The target was a DUF2480 family protein from Schleiferiaceae.

Target sequence: MEIIQNKVAESGLINLSLKELLHQADVPVLDIAHWLYEGIILREDDFKSHIRAYHWSQHTGRTVVLTCTTDAIVPMWAWMLISSRLEAHQAHSLYSDPQDLEKAKLLAAIADLPVEPYRGQRVLINGCQHPAITPAAFTAITHKLQPCVRSLMYGEACSNVPIFKRK

Starting minibinder sequence: SEDKEFKRNLRVAKKLMKLFKEEVNNGLSIKEIAKKYAKEIIEMLIFALKEMLKNEDLRKELGLSKEEVEETLKLAKEVLKAKNQ

Backbone model:
Amino acid sequence: MEIIQNKVAESGLINLSLKELLHQADVPVLDIAHWLYEGIILREDDFKSHIRAYHWSQHTGRTVVLTCTTDAIVPMWAWMLISSRLEAHQAHSLYSDPQDLEKAKLLAAIADLPVEPYRGQRVLINGCQHPAITPAAFTAITHKLQPCVRSLMYGEACSNVPIFKRK
Amino acid sequence: SEDKEFKRNLRVAKKLMKLFKEEVNNGLSIKEIAKKYAKEIIEMLIFALKEMLKNEDLRKELGLSKEEVEETLKLAKEVLKAKNQ
Repeated sequence: MEIIQNKVAESGLINLSLKELLHQADVPVLDIAHWLYEGIILREDDFKSHIRAYHWSQHTGRTVVLTCTTDAIVPMWAWMLISSRLEAHQAHSLYSDPQDLEKAKLLAAIADLPVEPYRGQRVLINGCQHPAITPAAFTAITHKLQPCVRSLMYGEACSNVPIFKRK
Repeated sequence: SEDKEFKRNLRVAKKLMKLFKEEVNNGLSIKEIAKKYAKEIIEMLIFALKEMLKNEDLRKELGLSKEEVEETLKLAKEVLKAKNQ
């Protein structure tokens, strides 16, 4: 994933646009609808065969969005099995209903955001009005970046709200 | 919604009734059938079949005889028991 940043001349301020992150992110999606009998019934033997055959290592180092695009009944342990296999291959997962897929993709992109470009930096977070940019994205980016940045602000370079400043 | 979920459950239950009948006809035991299906799906099936017995109009609209529903309900309860040990 490419680092989305824009330095304001002479200020040393790095812009992080959540809208740009959303549009540039290449987030893998695992839709299990194809693993279900007739697309709607989870049968344990079929499901476990798909678990054994799936190429989990393709996702190493990434956060995968999990969904089921049919209205199937999927027991909670099935999601745990998928998540466990991803963790065993140094990958992570986020569950999403199909209608919330863009929101989940943004959260996964934030989880996978390389932090080193922001270390010790003054970072300005912005996100214009977009259905996928919700309060969850703002709390997620704060959690991700606050441990490593010099300061964190919300808004625009000339009109911002200070959030965090390291002494 | 509850109504959307209930309609989905009826659709899945009818499909499961067909599958259970096919599996019994193919010689699968109660234990073999129990291994194929998640506990939650068997529990939903039992609930849906009970609703079909309470509401004759619903059952008839689905094209299911009382005897079919009763036979499948008995089987589903045995399958659930086998799943629970």

All structures and binding outcomes below were computed, and none was measured experimentally.

## Mutant 1

With Arg11Tyr, Val12Arg, Leu16Ala and Ile41Met made in the binder, predicted binding was far poorer than for the starting design. Arg11 had formed a salt bridge with target Asp71, while the other original residues lay against a hydrophobic patch comprising target Ile40, Ile41, Leu42 and Ile73. The mutant could not be placed reliably on the target. Adding charge and removing bulk at this patch may have contributed.

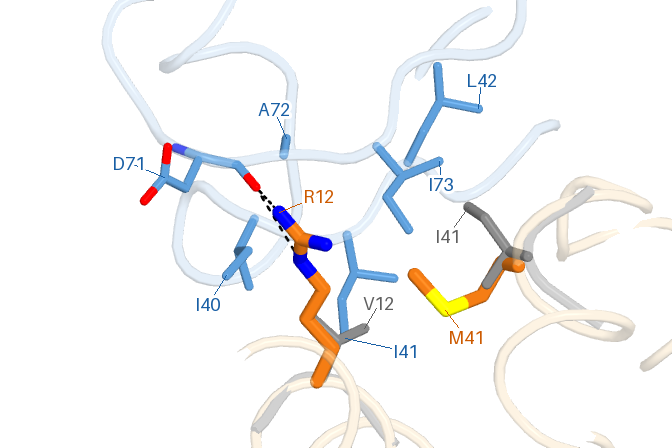
Val12Arg and Ile41Met near target Ile40, Ile41, Leu42 and Ile73, with old side chains in gray, new ones in orange and target residues in blue. Only one of the repeated predictions is pictured each time, with dashes for its possible hydrogen bonds; a bond that most other predictions lack is treated as absent in the text.

## Mutant 2

The Glu40Lys variant was predicted to bind less avidly than the starting design. Binder Glu40, in helix 3, had rested against target Pro75, and no dependable binding geometry emerged with lysine. That contact did not explain why reversing the charge mattered.

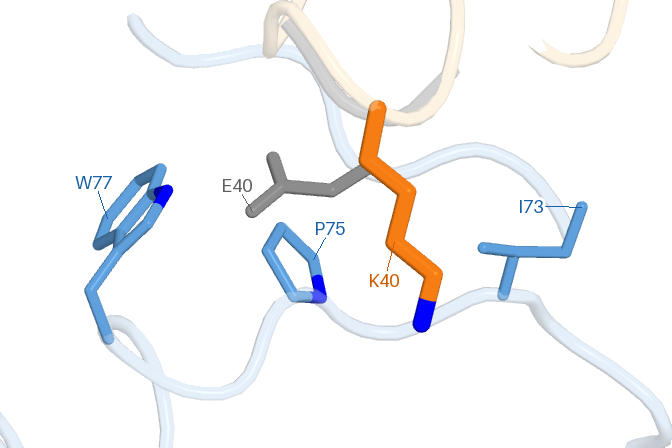
Glu40Lys near target Ile73, Pro75 and Trp77.

## Mutant 3

Lys15Gln, Lys36Arg and Ile41Thr together did not appreciably move predicted binding, and the starting design was kept. Binder Gln15 replaced a salt bridge to target Glu38 with a hydrogen bond, while Arg36, like the lysine, placed positive charge near target Arg43. The smaller Thr41 no longer reached target Leu42 and Ile73, although binder Val12 picked up Ile73, perhaps compensating.

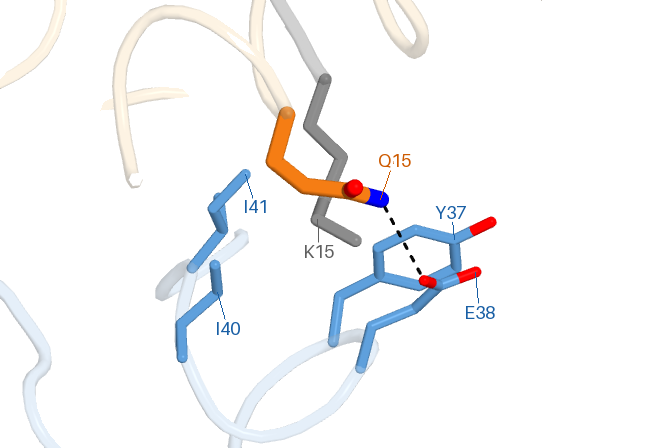
Lys15Gln near target Tyr37, Glu38, Ile40 and Ile41.

## Mutant 4

With Leu19Asn, Ile41Met and Lys83Glu, the binder's predicted hold loosened relative to the starting design. Leu19 had touched target Tyr37, and Lys83 had paired with target Glu44. The modelled complex was unreliable, but losing a nonpolar contact and turning charge attraction into repulsion were plausible causes.

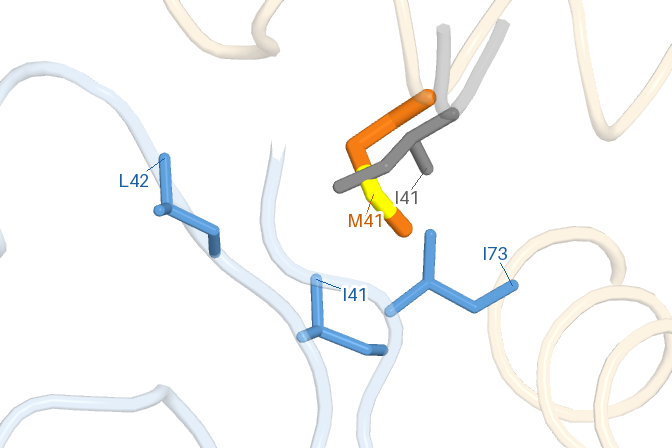
Ile41Met near target Ile41, Leu42 and Ile73.

## Mutant 5

When Arg8His, Lys35Ser and Ala38Val were introduced, predicted binding fell far below that of the starting design. Binder Arg8 had hydrogen-bonded to the backbone of target Asp71 and lain against Ile73, a reach that histidine may lack. Binder Lys35 had only grazed the target, and Ala38 had met target Pro75. Without a trustworthy complex, the cause remained uncertain.

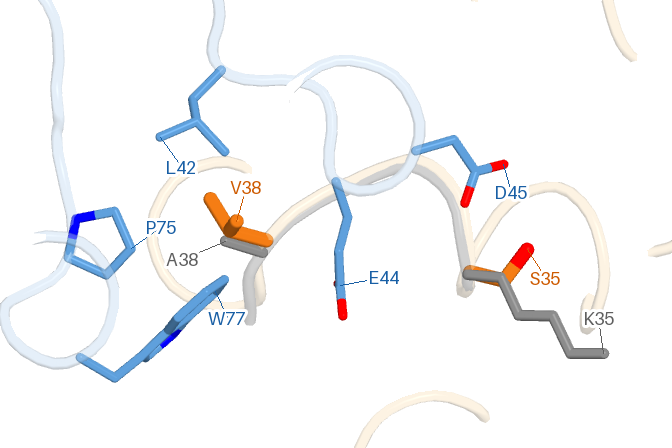
Ala38Val and Lys35Ser near target Glu44, Asp45 and Pro75.

## Mutant 6

With Ala38Thr made, predicted binding was far better than for the starting design. In the binder loop before helix 3, threonine kept alanine's contact with target Pro75 and also reached target Glu44. Its extra bulk probably filled this partly polar site more completely. Binder Ile41 meanwhile moved from target Leu42 to target Ile41. This mutant became the best design so far.

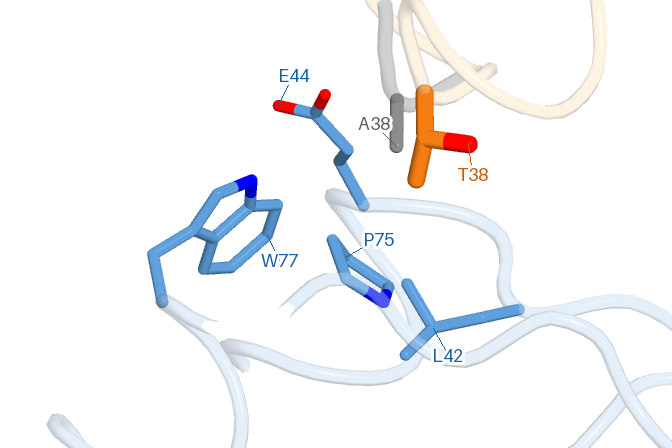
Ala38Thr near target Leu42, Glu44, Pro75 and Trp77.

## Mutant 7

The Glu2Ser, Lys36Asn and Ile41Gln variant was predicted to bind far less avidly than the best design so far. Binder position 2 lay outside the interface. Asn36 lost the backbone hydrogen bond that Lys36 had made with target Glu44, and Gln41 only brushed the hydrophobic patch. Neither new residue appeared well seated here, and the mutant was discarded.

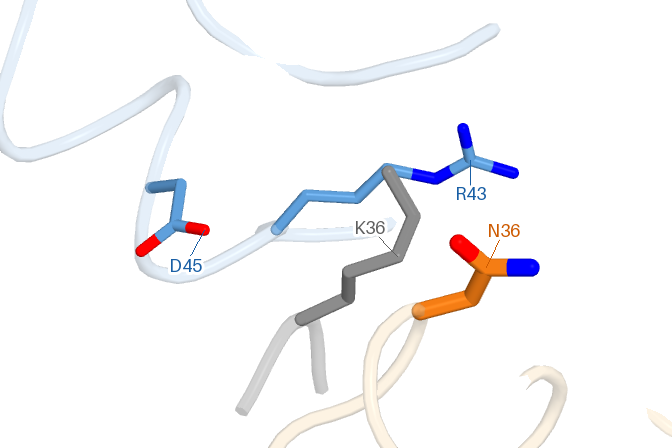
Lys36Asn near target Arg43 and Asp45.

## Mutant 8

Thr38Pro impaired predicted binding relative to the best design so far. The binder shifted, leaving Pro38 against target Ile41 instead of Glu44 and Pro75, and binder Arg8 lost its hydrogen bond to target Asp71. Proline restricts the backbone, and with these neighbours the loop may have fitted poorly. Thr38 was retained.

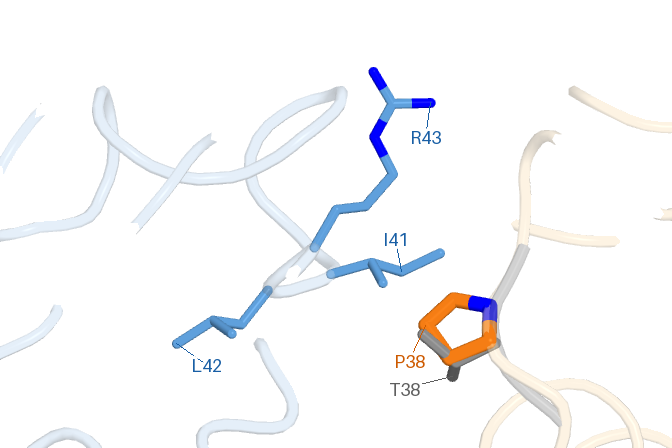
Thr38Pro near target Ile41, Leu42 and Arg43, with the old binder superimposed on the new pose.

## Mutant 9

With Arg8Tyr, Lys15Leu, Glu23Gln and Thr38Arg, the predicted hold was much looser than that of the best design so far. The mutations removed binder Arg8, which bonded to target Asp71, and the charges that paired binder Lys15 with target Glu38 and binder Glu23 with target Arg43. Arginine may also have crowded the site beside target Pro75. No credible complex was obtained.

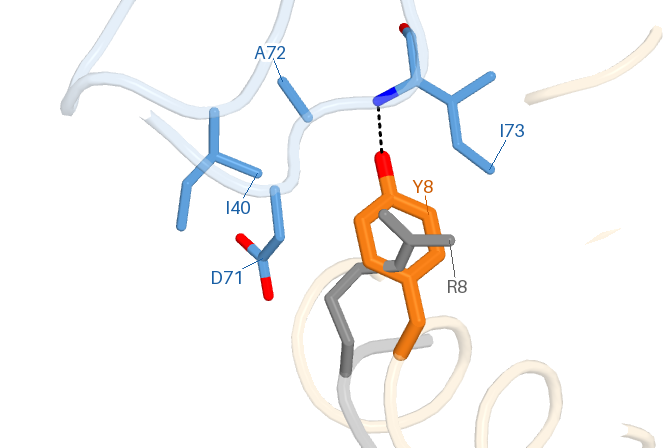
Arg8Tyr near target Ile40, Asp71 and Ile73.

## Mutant 10

Introducing Lys15Leu, Lys36Arg, Tyr37His and Lys83Gln weakened predicted binding against the best design so far. Binder Leu15 made nonpolar contacts but could not form the salt bridge to target Glu38, and Gln83 lost the one to target Glu44. Binder His37 gave up target Ile41, while Arg36 behaved like lysine. These losses probably accumulated.

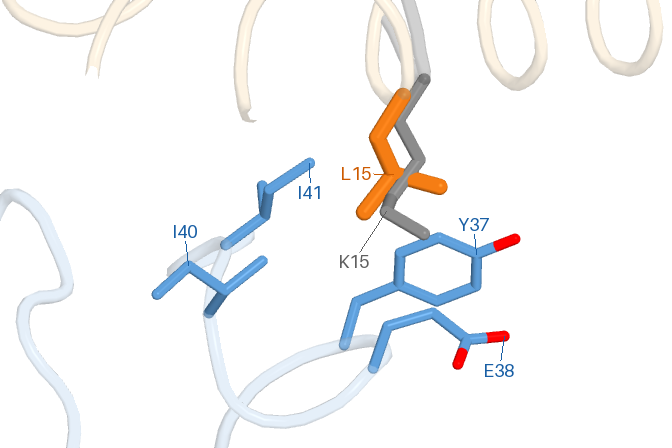
Lys15Leu near target Tyr37, Glu38, Ile40 and Ile41.

## Mutant 11

With Lys15Ala, Lys36Asn and Thr38Pro made, predicted binding was comparable to that of the best design so far, which was kept. Binder Ala15 lost the salt bridge to target Glu38. However, Asn36 removed the positive charge near target Arg43 and hydrogen-bonded to the backbone of target Asp45, while Pro38 nestled against target Leu42, Glu44, Pro75 and Trp77. The gains around the loop may have offset the loss.

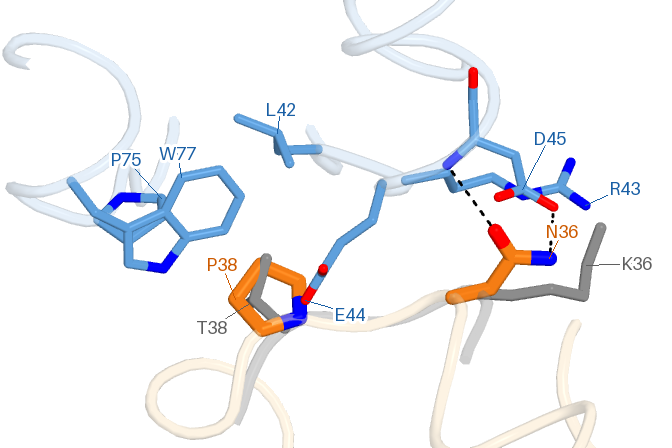
Thr38Pro and Lys36Asn near target Leu42, Arg43, Glu44, Asp45, Pro75 and Trp77.

## Mutant 12

The Lys15Ala, Thr38Pro, Ile41Glu and Thr72Ser variant was predicted to bind far less avidly than the best design so far, and its placement was uncertain. Binder Thr72 had been outside the interface. Possible causes included losing the salt bridge to target Glu38, bringing a charge to the hydrophobic patch, and introducing Pro38 without Asn36.

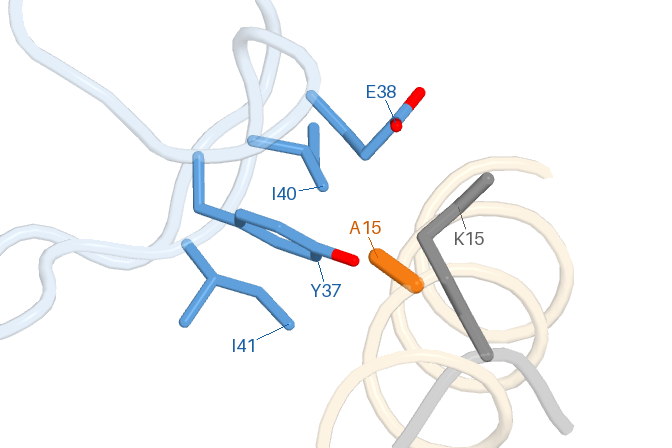
Lys15Ala near target Tyr37, Glu38, Ile40 and Ile41.

## Mutant 13

Lys36Asn, Thr38Pro, Ile41Gln and Glu61Arg improved predicted binding over the best design so far, and all were carried forward. Binder Asn36 hydrogen-bonded to the backbone of target Glu44 and Asp45, and Pro38 sat as in mutant 11, now with Lys15 intact. Gln41 left target Ile41 for Leu42 and Ile73, bonding to the latter's backbone, while Arg61 made no lasting contact. Comparison with mutants 7 and 8 suggested that Asn36 and Pro38 depended on each other, although that pair was never tested alone.

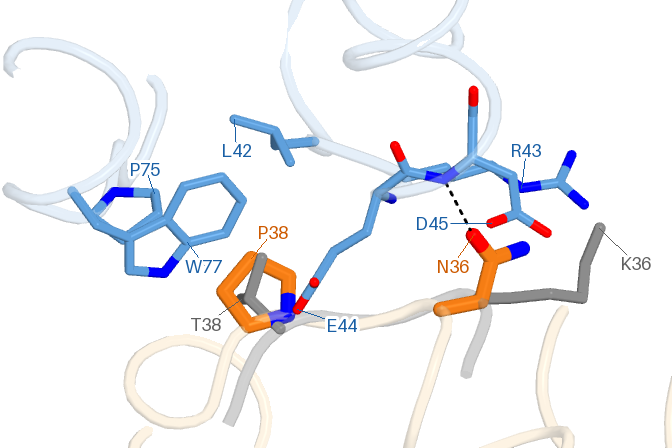
Lys36Asn and Thr38Pro near target Leu42, Arg43, Glu44, Asp45, Pro75 and Trp77.

## Mutant 14

With Arg11Met, the predicted hold was essentially unchanged from the best design so far. Methionine lost the salt bridge to target Asp71 and found no other partner, suggesting that this charge pair contributed little. Arg11 was retained.

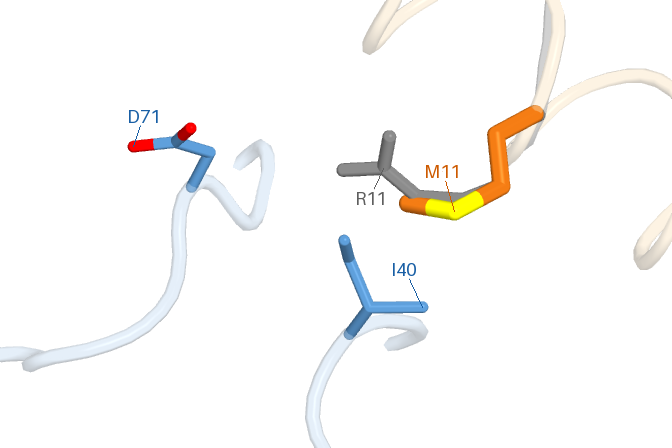
Arg11Met near target Ile40 and Asp71.

## Mutant 15

When Val12Ile, Ser29Thr and Ile30Pro were introduced, predicted binding improved on the best design so far, and all three were kept. Binder Val12, in helix 1, had only skimmed the hydrophobic patch, whereas the longer isoleucine settled against target Ile40 and Ile73. Binder Gln41 switched its hydrogen bond to the backbone of target Leu42. Thr29 and Pro30 lay outside the interface, making Ile12 a plausible but unproven source of the gain.

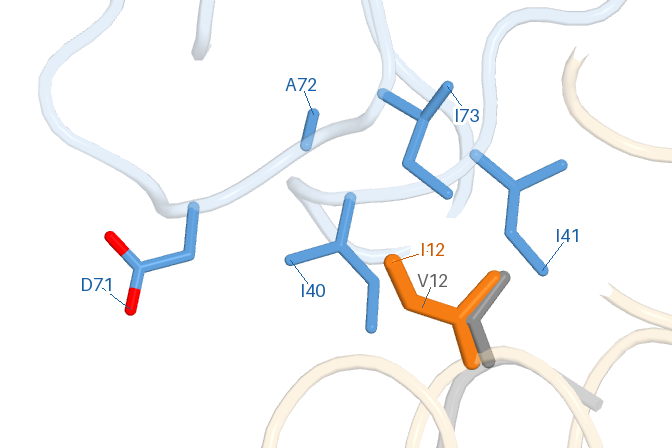
Val12Ile near target Ile40, Ile41 and Ile73.

## Mutant 16

With Ile12Val, Asn36Lys, Pro38Ala and Gln41Glu made, predicted binding was poorer than for the best design so far. Binder Val12 receded from the hydrophobic patch, Lys36 lost asparagine's additional hydrogen bonds, and Ala38 reached only target Pro75. Glu41 preserved glutamine's contacts, so the three reversions seemed the likelier cause.

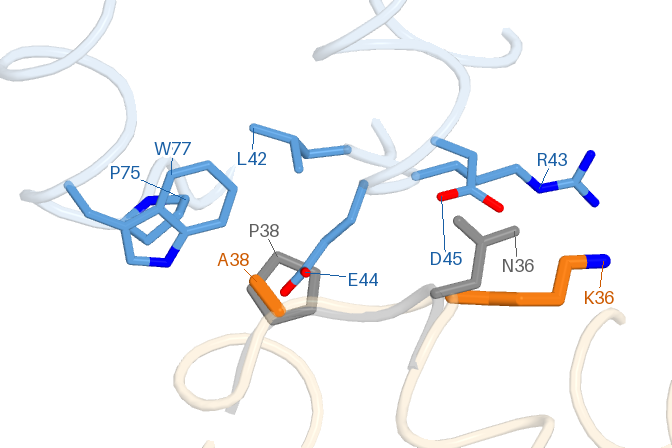
Asn36Lys and Pro38Ala near target Leu42, Arg43, Glu44, Asp45 and Pro75.

## Final design and target preferences

Mutant 15 was the best overall and was predicted to bind far better than the start, with a confidently modelled interface. It carried Val12Ile, Ser29Thr, Ile30Pro, Lys36Asn, Ala38Pro, Ile41Gln and Glu61Arg.

Final sequence: SEDKEFKRNLRIAKKLMKLFKEEVNNGLTPKEIAKNYPKEQIEMLIFALKEMLKNEDLRKRLGLSKEEVEETLKLAKEVLKAKNQ

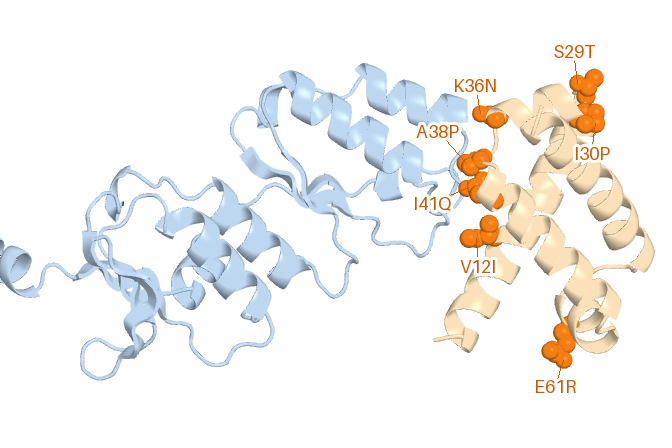
The final complex, with the target in pale blue, the binder in pale orange and side chains that differ from the start as orange spheres.

The predictions favored nonpolar coverage of target Tyr37, Ile40, Ile41 and Ile73, supplied by binder Ile12, Leu16, Leu19, Tyr37 and Met44. Beside target Pro75, binder position 38 favored a compact residue larger than alanine: threonine on its own, or proline accompanied by Asn36. Neutral amides at binder positions 36 and 41 suited the exposed target backbone from Leu42 to Asp45 when Pro38 was present.

Around this core, the best designs kept binder Arg8 against target Asp71, and paired binder Lys15, Glu23 and Lys83 with target Glu38, Arg43 and Glu44, respectively. Binder Arg11 appeared dispensable. The predictions argued against lysine at binder position 40 and against Pro38 alone. Less certainly, since these mutations came in groups, they disfavored replacing Arg8, placing arginine at 12 or 38, and removing several salt bridges at once.